# Nanobody substitutions against 5-(carboxyamino)imidazole ribonucleotide synthase

The target was 5-(carboxyamino)imidazole ribonucleotide synthase from Lactobacillales.

Target sequence: MKSNSEKGIILPPATIGIIGGGQLGQMMALAAKAMGYKVGVLDPMRDCPTSQVCDFQIVAEYTDHHALMQMAEQSDVLTYEFENVDLASLKVAQELVTIPQGTNLLAITGDRIREKNFLSSHEIPVTSYQVVEKPTDLEMAIAKLGYPSILKTSEGGYDGHGQQDINSEADLLAGQRLVAQAPCILEQRQNFTKELSVMVTRSREGIIQCFPVVENEHQHHILHQSIVPARVSQNVQDNARKIARKIAQGLELRGVLGIEFLC

Starting nanobody, numbered sequentially: QVQLQESGGGLVQAGGSLRLSCAASGSSSRLQSVGWYRQAPGKQRELLASIFRSGKTFYADSVKDRFTISRDNAKNTVYLQINSLKPEDTAVYYCNSFFLEEGGEFESYWGQGTQVTVSS

The predicted pose of the binder on its target:
């Protein structure tokens, strides 16, 4: 029976609509397909990574109100991946279909400062960072974090937009121009050998389940393949699941969330 | 080969009414969700109203008291009734519909547009 998920659990072979066809969307689609759901994706890129594992794609921008309503009509439940999904359009879509995540997740994850505050307040490890609100703050932030680092706008930005690599003093002016447009966060560049993802669900009743830990492999900065189970120790997998459960509980998650880890 | 054709535009006096039509041709493909848009010179295209296969409708606040969207599934056609027209409503009016393509993709298609000109 197709129903509002606020009243019950949506079971296979129901259709899950995903807004966002990138790496996180692909992980959500893989997990959902393994559970027997049908999956659709909305993404402006034809043949986006997520479409490779979906039953259908709507080719449109994430802010296209008309396309979001089409997805809502094709789906029994909607979920979203990117903080740049249009919140106003999602609120209208809720009139047609359940969005288990609600809008609270987007409000937290759509602002890098709020996200860092949330993670820190729940004692979840984060990279070293500095808030940069004015162009004149950037030199001090660089002095504290060193090189290499990366400057990101607090809101918006994905796939390299709203970002500036800070590798030397030569990058200072470009960084200051970015801060002049919007408040930013400076993060210390991390070295890592693997990227992991964990899909976590939380029901209305508070039941949390984690999917198998997935290893993501990129070529040319684009997700090439996902490997299940991840080629890491059981201790690493257990810790990733533990952190994912903690995040889901702290967010009071309703639905599904993909969490990326660097190790 | 799906093509959308708008019709029903023209010159009208302020306070008048027009009924715009959006029909699919060249294929047996059925209209899915349909949106009516307009674009005045030098402005961005704006969504005015949309209608879904279920019959549910949405309207932009600027037009919700004057415009009515409807569909006739038997004729595979969507209509926009535009009443109490003002000179500010002068624009090219476009419809947009999604269609299911081979391979499971929904893609949107635009019509050529129909000119609405409202004289004072």
């Amino acid at each position: 029976m197709k129903s509002n998920s606020e009243k019950g659990i949506i079971l296979p072979p129901a259709t899950i609509g995903i807004i966002g066809g990138g790496q996180l969307g692909q992980m959500m689609a893989l997990a959902a397909k393994a559970m027997g759901y049908k999956v659709g994706v909305l993404d402006p890129m034809r043949d986006c990574p997520t479409s490779q594992v979906c039953d259908f794609q709507i080719v449109a921008e994430y802010t296209d109100h008309h396309a979001l309503m089409q997805m809502a009509e094709q789906s029994d439940v909607l979920t979203y991946e990117f903080e740049n999904v249009d919140l106003a359009s999602l609120k209208v879509a809720q009139e047609l279909v359940t969005i288990p995540q609600g809008t609270n997740l987007l409000a937290i994850t759509g602002d890098r400062i709020r996200e860092k505050n949330f993670l820190s307040s729940h004692e979840i490890p984060v990279t070293s960072y500095q808030v940069v609100e004015k162009p004149t703050d950037l030199e001090m932030a660089i002095a504290k974090l060193g090189y290499p680092s990366i400057l990101k706008t607090s809101e918006g930005g994905y796939d390299g937009h709203g970002q500036q690599d800070i590798n030397s003093e030569a990058d200072l002016l470009a960084g200051q121009r970015l801060v002049a447009q919007a408040p930013c966060i400076l993060e210390q560049r991390q070295n890592f050998t693997k990227e992991l993802s964990v899909m976590v669900t939380r029901s209305r009743e508070g039941i949390i389940q984690c999917f198998p830990v997935v290893e993501n492999e990129h070529q040319h900065h684009i997700l090439h393949q996902s490997i299940v189970p991840a080629r890491v120790s059981q201790n690493v997998q257990d810790n990733a699941r533990k952190i994912a459960r903690k995040i889901a509980q702290g967010l009071e998650l309703r639905g599904v969330l993909g969490i990326e880890f660097l190790c | 080969q799906v093509q959308l054709q708008e019709s029903g535009g023209g010159l009208v006096q302020a306070g008048g009414s027009l009924r715009l039509s959006c029909a699919a041709s060249g294929s047996s493909s059925r209209l899915q969700s349909v949106g009516w848009y307009r674009q005045a010179p030098g402005k961005q295209r704006e969504l005015l109203a949309s209608i879904f296969r279920s019959g549910k409708t949405f309207y932009a606040d600027s037009v919700k008291d004057r415009f009515t969207i409807s569909r006739d599934n038997a004729k595979n056609t969507v209509y926009l009734q535009i009443n109490s027209l003002k000179p500010e409503d002068t624009a090219v009016y476009y419809c947009n519909s999604f269609f299911l393509e081979e391979g499971g993709e929904f893609e949107s298609y635009w019509g050529q547009g129909t000119q609405v000109t409202v004289s004072s």

Every structure and binding outcome here was computed rather than measured.

## CDR3 along the target strand and Arg46

The first design carried Phe106→Val. Binder Phe106 had rested against target Phe56, Ile58 and Gln74, with its backbone hydrogen-bonded to target Gln57 and Val59. The predicted interaction with the target was essentially unaffected. Valine reached the same side chains but lost the backbone bond to Val59, suggesting that a smaller hydrophobic group was enough for this patch.

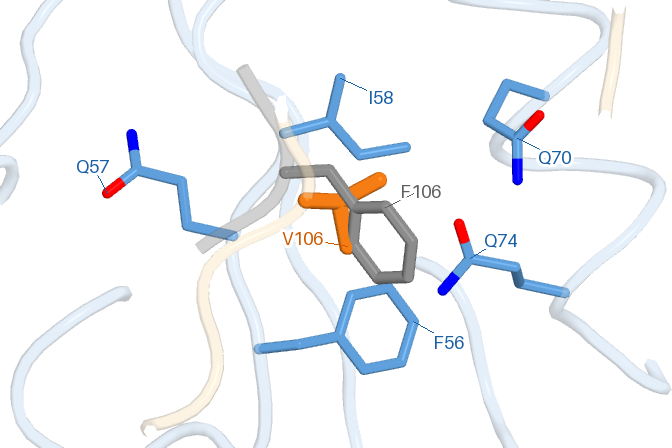
Phe106→Val beside target Phe56, Gln57, Ile58 and Gln74, with the old side chain gray, the new one orange and target residues blue. These views use one predicted model apiece and draw its polar contacts as dashes; only those that persist from model to model count as bonds in the text.

Phe106→Ile replaced the same ring on the same patch, and was expected to leave binding as it was. Isoleucine kept the backbone pairing and the contacts with target Phe56 and Ile58, though not Gln74, which therefore seemed dispensable. The starting sequence remained the parent, the best design so far.

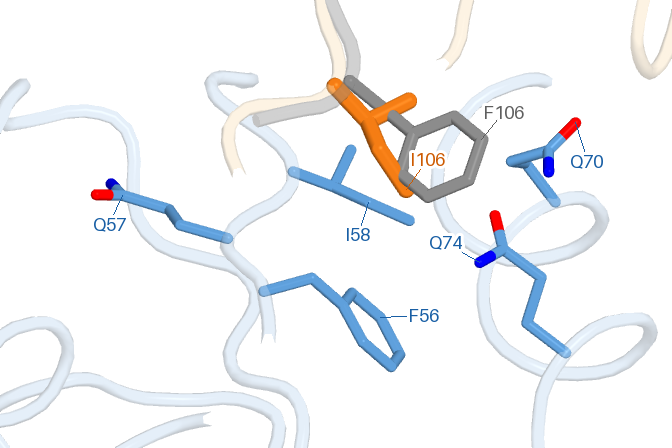
Phe106→Ile beside target Phe56, Gln57, Ile58 and Gln74.

Glu107→Ser removed a side chain that formed a salt bridge with target Arg46 and leaned on target Val59. The bottom line was no real change in predicted binding. Serine only grazed Arg46, so the salt bridge apparently added little, as often happens when water competes for charged groups.

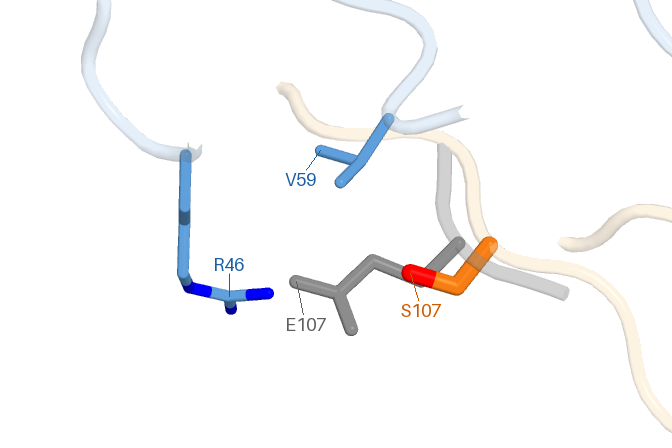
Glu107→Ser with target Arg46 and Val59.

## Facing the target helix from His66 to Glu73

Ser33→Trp changed a CDR1 residue that hydrogen-bonded to target His66 and Gln70 through both backbone and side chain. With this substitution, modelled binding weakened sharply. The variant could not be placed reliably on the target, leaving no new contacts to interpret. Most likely the bulky indole did not fit where serine had sat close against the helix.

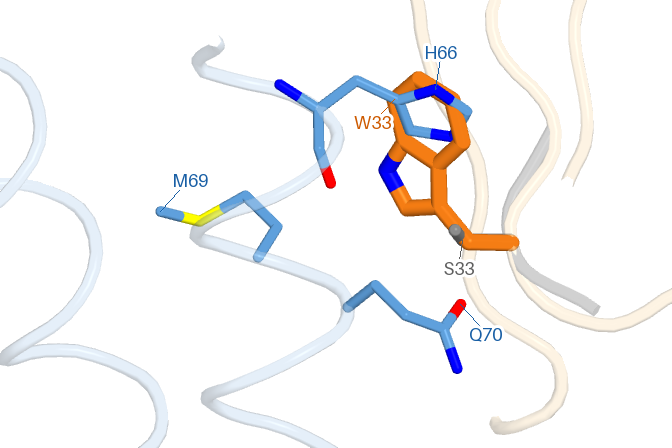
Ser33→Trp laid onto the parent's pose, with target His66, Met69 and Gln70.

Ser54→Thr altered a CDR2 residue that only brushed target Glu73. The variant's computed interaction with the target stayed about the same. Threonine was just as peripheral, so its extra methyl group probably had little to act on.

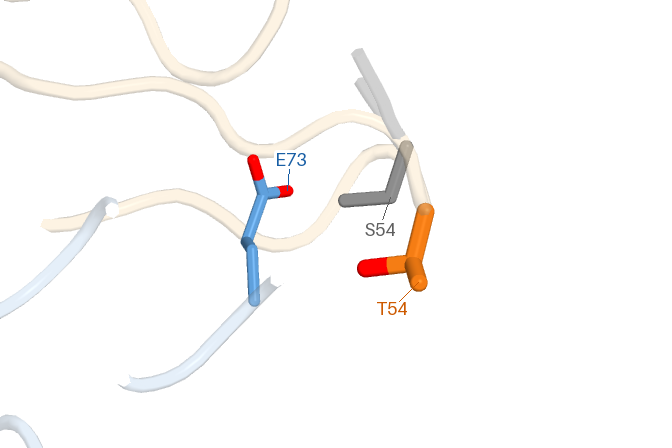
Ser54→Thr near target Glu73.

Phe98→Met replaced a CDR3 ring lying against target Ile58, His66, Ala67 and Gln70. It was expected to make little difference to binding. Methionine kept these contacts except His66, and binder Ser33 and Val34 lost their hydrogen bonds to that histidine. A flexible hydrophobic chain seemed an adequate stand-in, but the parent stayed unchanged.

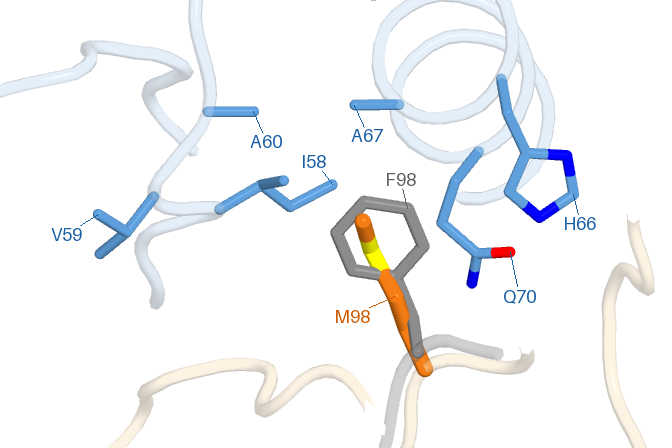
Phe98→Met among target Ile58, His66, Ala67 and Gln70.

## The target's Phe56 patch, His66 and Leu96

Phe106→Tyr added a hydroxyl to the ring that sat on target Phe56, Ile58 and Gln74. The upshot was improved predicted binding, and this design became the parent. Tyrosine retained Phe56, Ile58 and the backbone pairing but not Gln74, while binder Phe98 picked up target Ala60. No hydrogen bond from the hydroxyl appeared, so the contacts did not clearly explain why tyrosine outdid phenylalanine, valine and isoleucine.

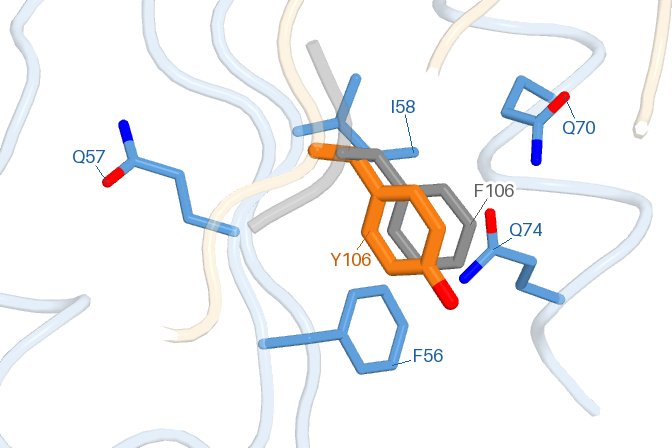
Phe106→Tyr beside target Phe56, Gln57, Ile58 and Gln74.

On that parent, Asn96→Ile removed a CDR3 amide that hydrogen-bonded to target His66. With isoleucine there, predicted binding weakened. The new side chain touched His66 without bonding to it, binder Ser33 lost its side-chain bond to the same histidine, and binder Phe58 left target Leu96. The histidine probably favored a polar partner at this spot.

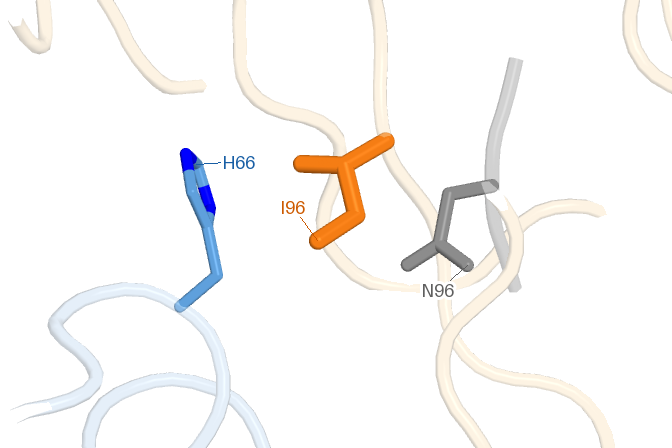
Asn96→Ile next to target His66.

Phe58→Leu shrank a CDR2 side chain that covered target Val92 and Leu96. The modelled interaction with the target suffered. Leucine met target Met69 instead, and binder Ser33 again lost its side-chain bond to target His66. That bond had also vanished in neutral designs, so the loss of the broad aromatic surface was the likelier cause.

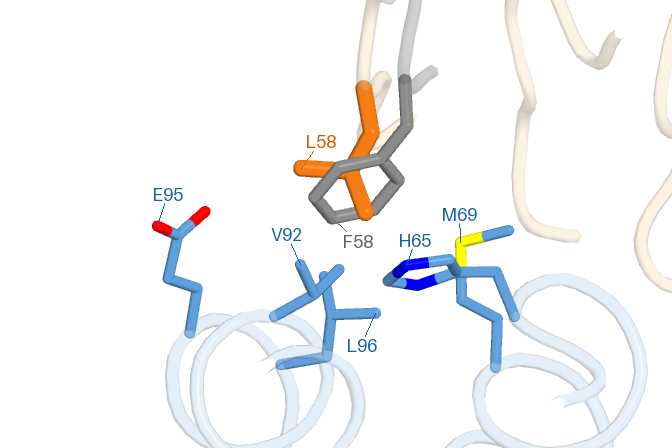
Phe58→Leu with target His65, Met69, Val92 and Leu96.

## The target's Arg46 loop and Val92 patch

Glu105→Ile changed a CDR3 residue that contacted target Arg46, Gln57 and Val59, forming a salt bridge with Arg46 but also sitting near the negative target Asp47. The substitution was expected to improve binding, and it joined Tyr106 in the parent. Isoleucine lay against Arg46 and Gln57, and binder Glu101 now bridged to Arg46, although binder Phe58 lost touch with target Leu96. Plausibly, the design shed the repulsion from Asp47 while still giving the arginine a partner.

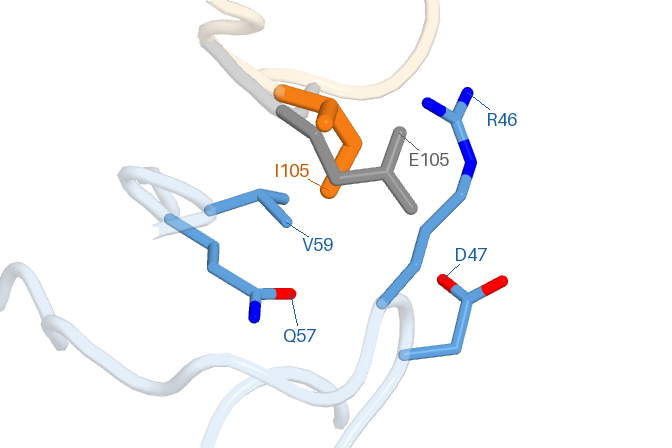
Glu105→Ile with target Arg46, Asp47, Gln57 and Val59.

Lys56→Tyr swapped out a CDR2 lysine resting on target Leu96. On balance, predicted binding was unaffected, and lysine stayed. Tyrosine spread across target Met69, Val92 and Leu96, and binder Phe52 and Ser54 gained contacts with the helix, but binder Ser33 lost its backbone bonds to target His66 and Gln70. The gains and losses may have cancelled.

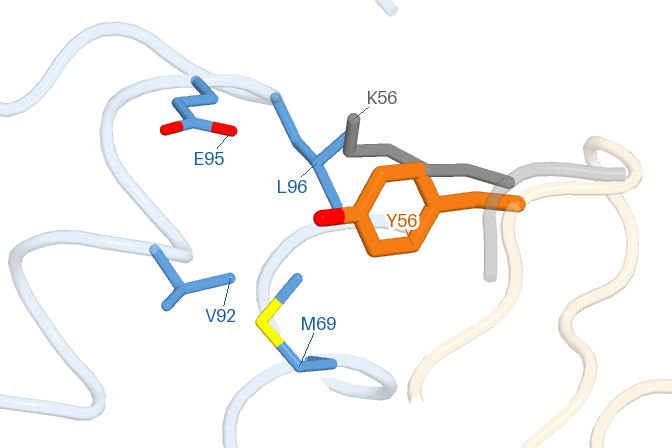
Lys56→Tyr with target Met69, Val92, Glu95 and Leu96.

## CDR1 beside target His66 and Gln70

Val34→Ala trimmed a residue that, in this parent, hardly reached target His66. With alanine, computed binding improved, and the substitution was carried forward. Alanine itself remained marginal, but binder Phe52 gained contact with target His66 and Gln70. Binder Ser54 traded a backbone bond to target Glu73 for a side-chain one, and binder Ser33 lost its backbone bonds to the helix. The benefit was probably indirect, with the smaller residue letting the loops settle differently, though similar shifts had accompanied Lys56→Tyr without a gain.

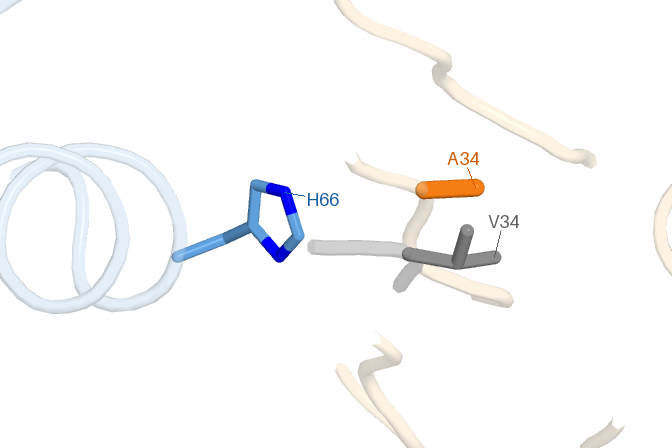
Val34→Ala near target His66.

Gln32→Gly removed a side chain from a residue that only skimmed target Gln70. The predicted interaction with the target suffered. Glycine made no lasting contact, and binder Phe52 came away from target His66 and Gln70, although binder Glu101 gained a salt bridge to target Arg46. Glycine's flexibility may have loosened CDR1 and its support for the neighboring loop.

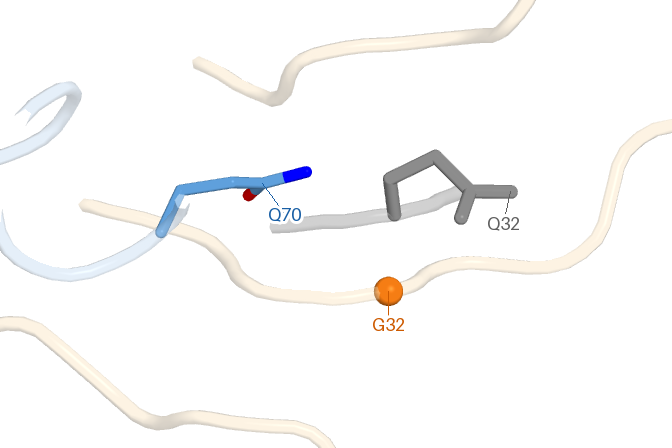
Gln32→Gly near target Gln70.

Gly35→Tyr put a ring where glycine had made only glancing contact with target His66. It was expected to weaken binding greatly. Tyrosine pressed against His66 and hydrogen-bonded to its backbone, and binder Tyr37 and Tyr106 gained bonds to target His66 and Gln74, respectively. However, binder Ser33 and Ser50 lost their bonds to His66, and binder Phe52 lost its contact there. The ring likely crowded out an arrangement worth more than the new contacts.

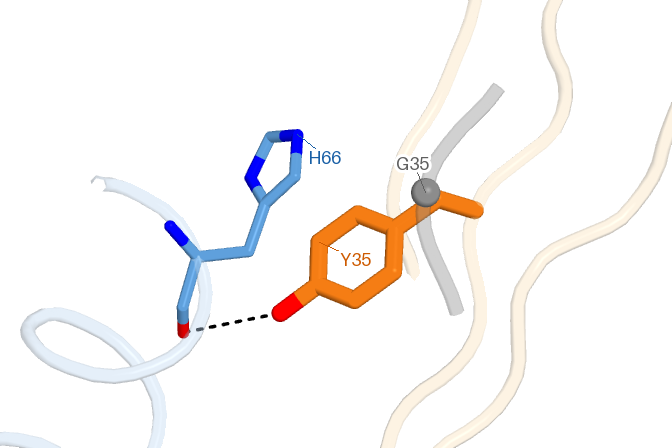
Gly35→Tyr next to target His66.

## The whole interface

The best design combined Val34→Ala + Glu105→Ile + Phe106→Tyr. It was predicted to bind far better than the starting nanobody, and its interface was modelled with confidence.

Final sequence: QVQLQESGGGLVQAGGSLRLSCAASGSSSRLQSAGWYRQAPGKQRELLASIFRSGKTFYADSVKDRFTISRDNAKNTVYLQINSLKPEDTAVYYCNSFFLEEGGIYESYWGQGTQVTVSS

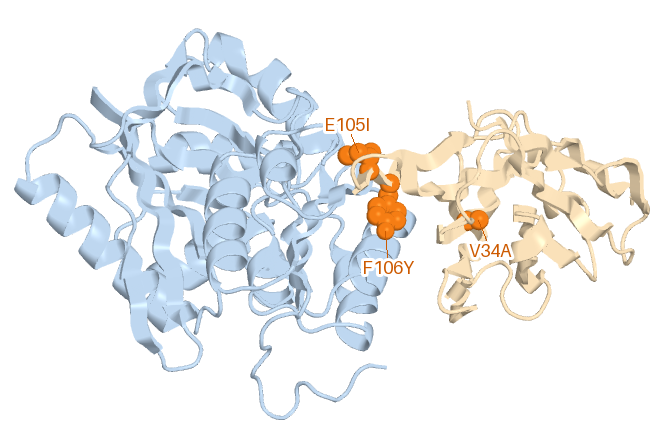
The final complex, with the target pale blue, the binder pale orange and the side chains of binder Ala34, Ile105 and Tyr106 as orange spheres.

The predictions favored a CDR3 that paired with the target strand at Gln57 and Val59, using the backbone of binder Gly104 and Tyr106. Position 106 accepted every hydrophobic residue tried over target Phe56 and Ile58, with tyrosine best. At binder position 105, near target Asp47, nonpolar isoleucine beat glutamate, while the salt bridge from binder Glu107 appeared optional.

Around target His66 and Gln70, the models favored small or polar binder residues: Ser33 and Ser50 for hydrogen bonds, asparagine at 96, and little bulk at Ala34 and Gly35. Binder Phe52, Phe58 and Phe98 supplied the surrounding hydrophobic surface, with Phe58 ending up on target His65 and Met69. Methionine could serve at 98, and positions 54 and 56 tolerated the changes tried.

The binder changes to avoid, according to these predictions, were leucine at 58, isoleucine at 96, glycine at 32 and, above all, large aromatic side chains at 33 or 35.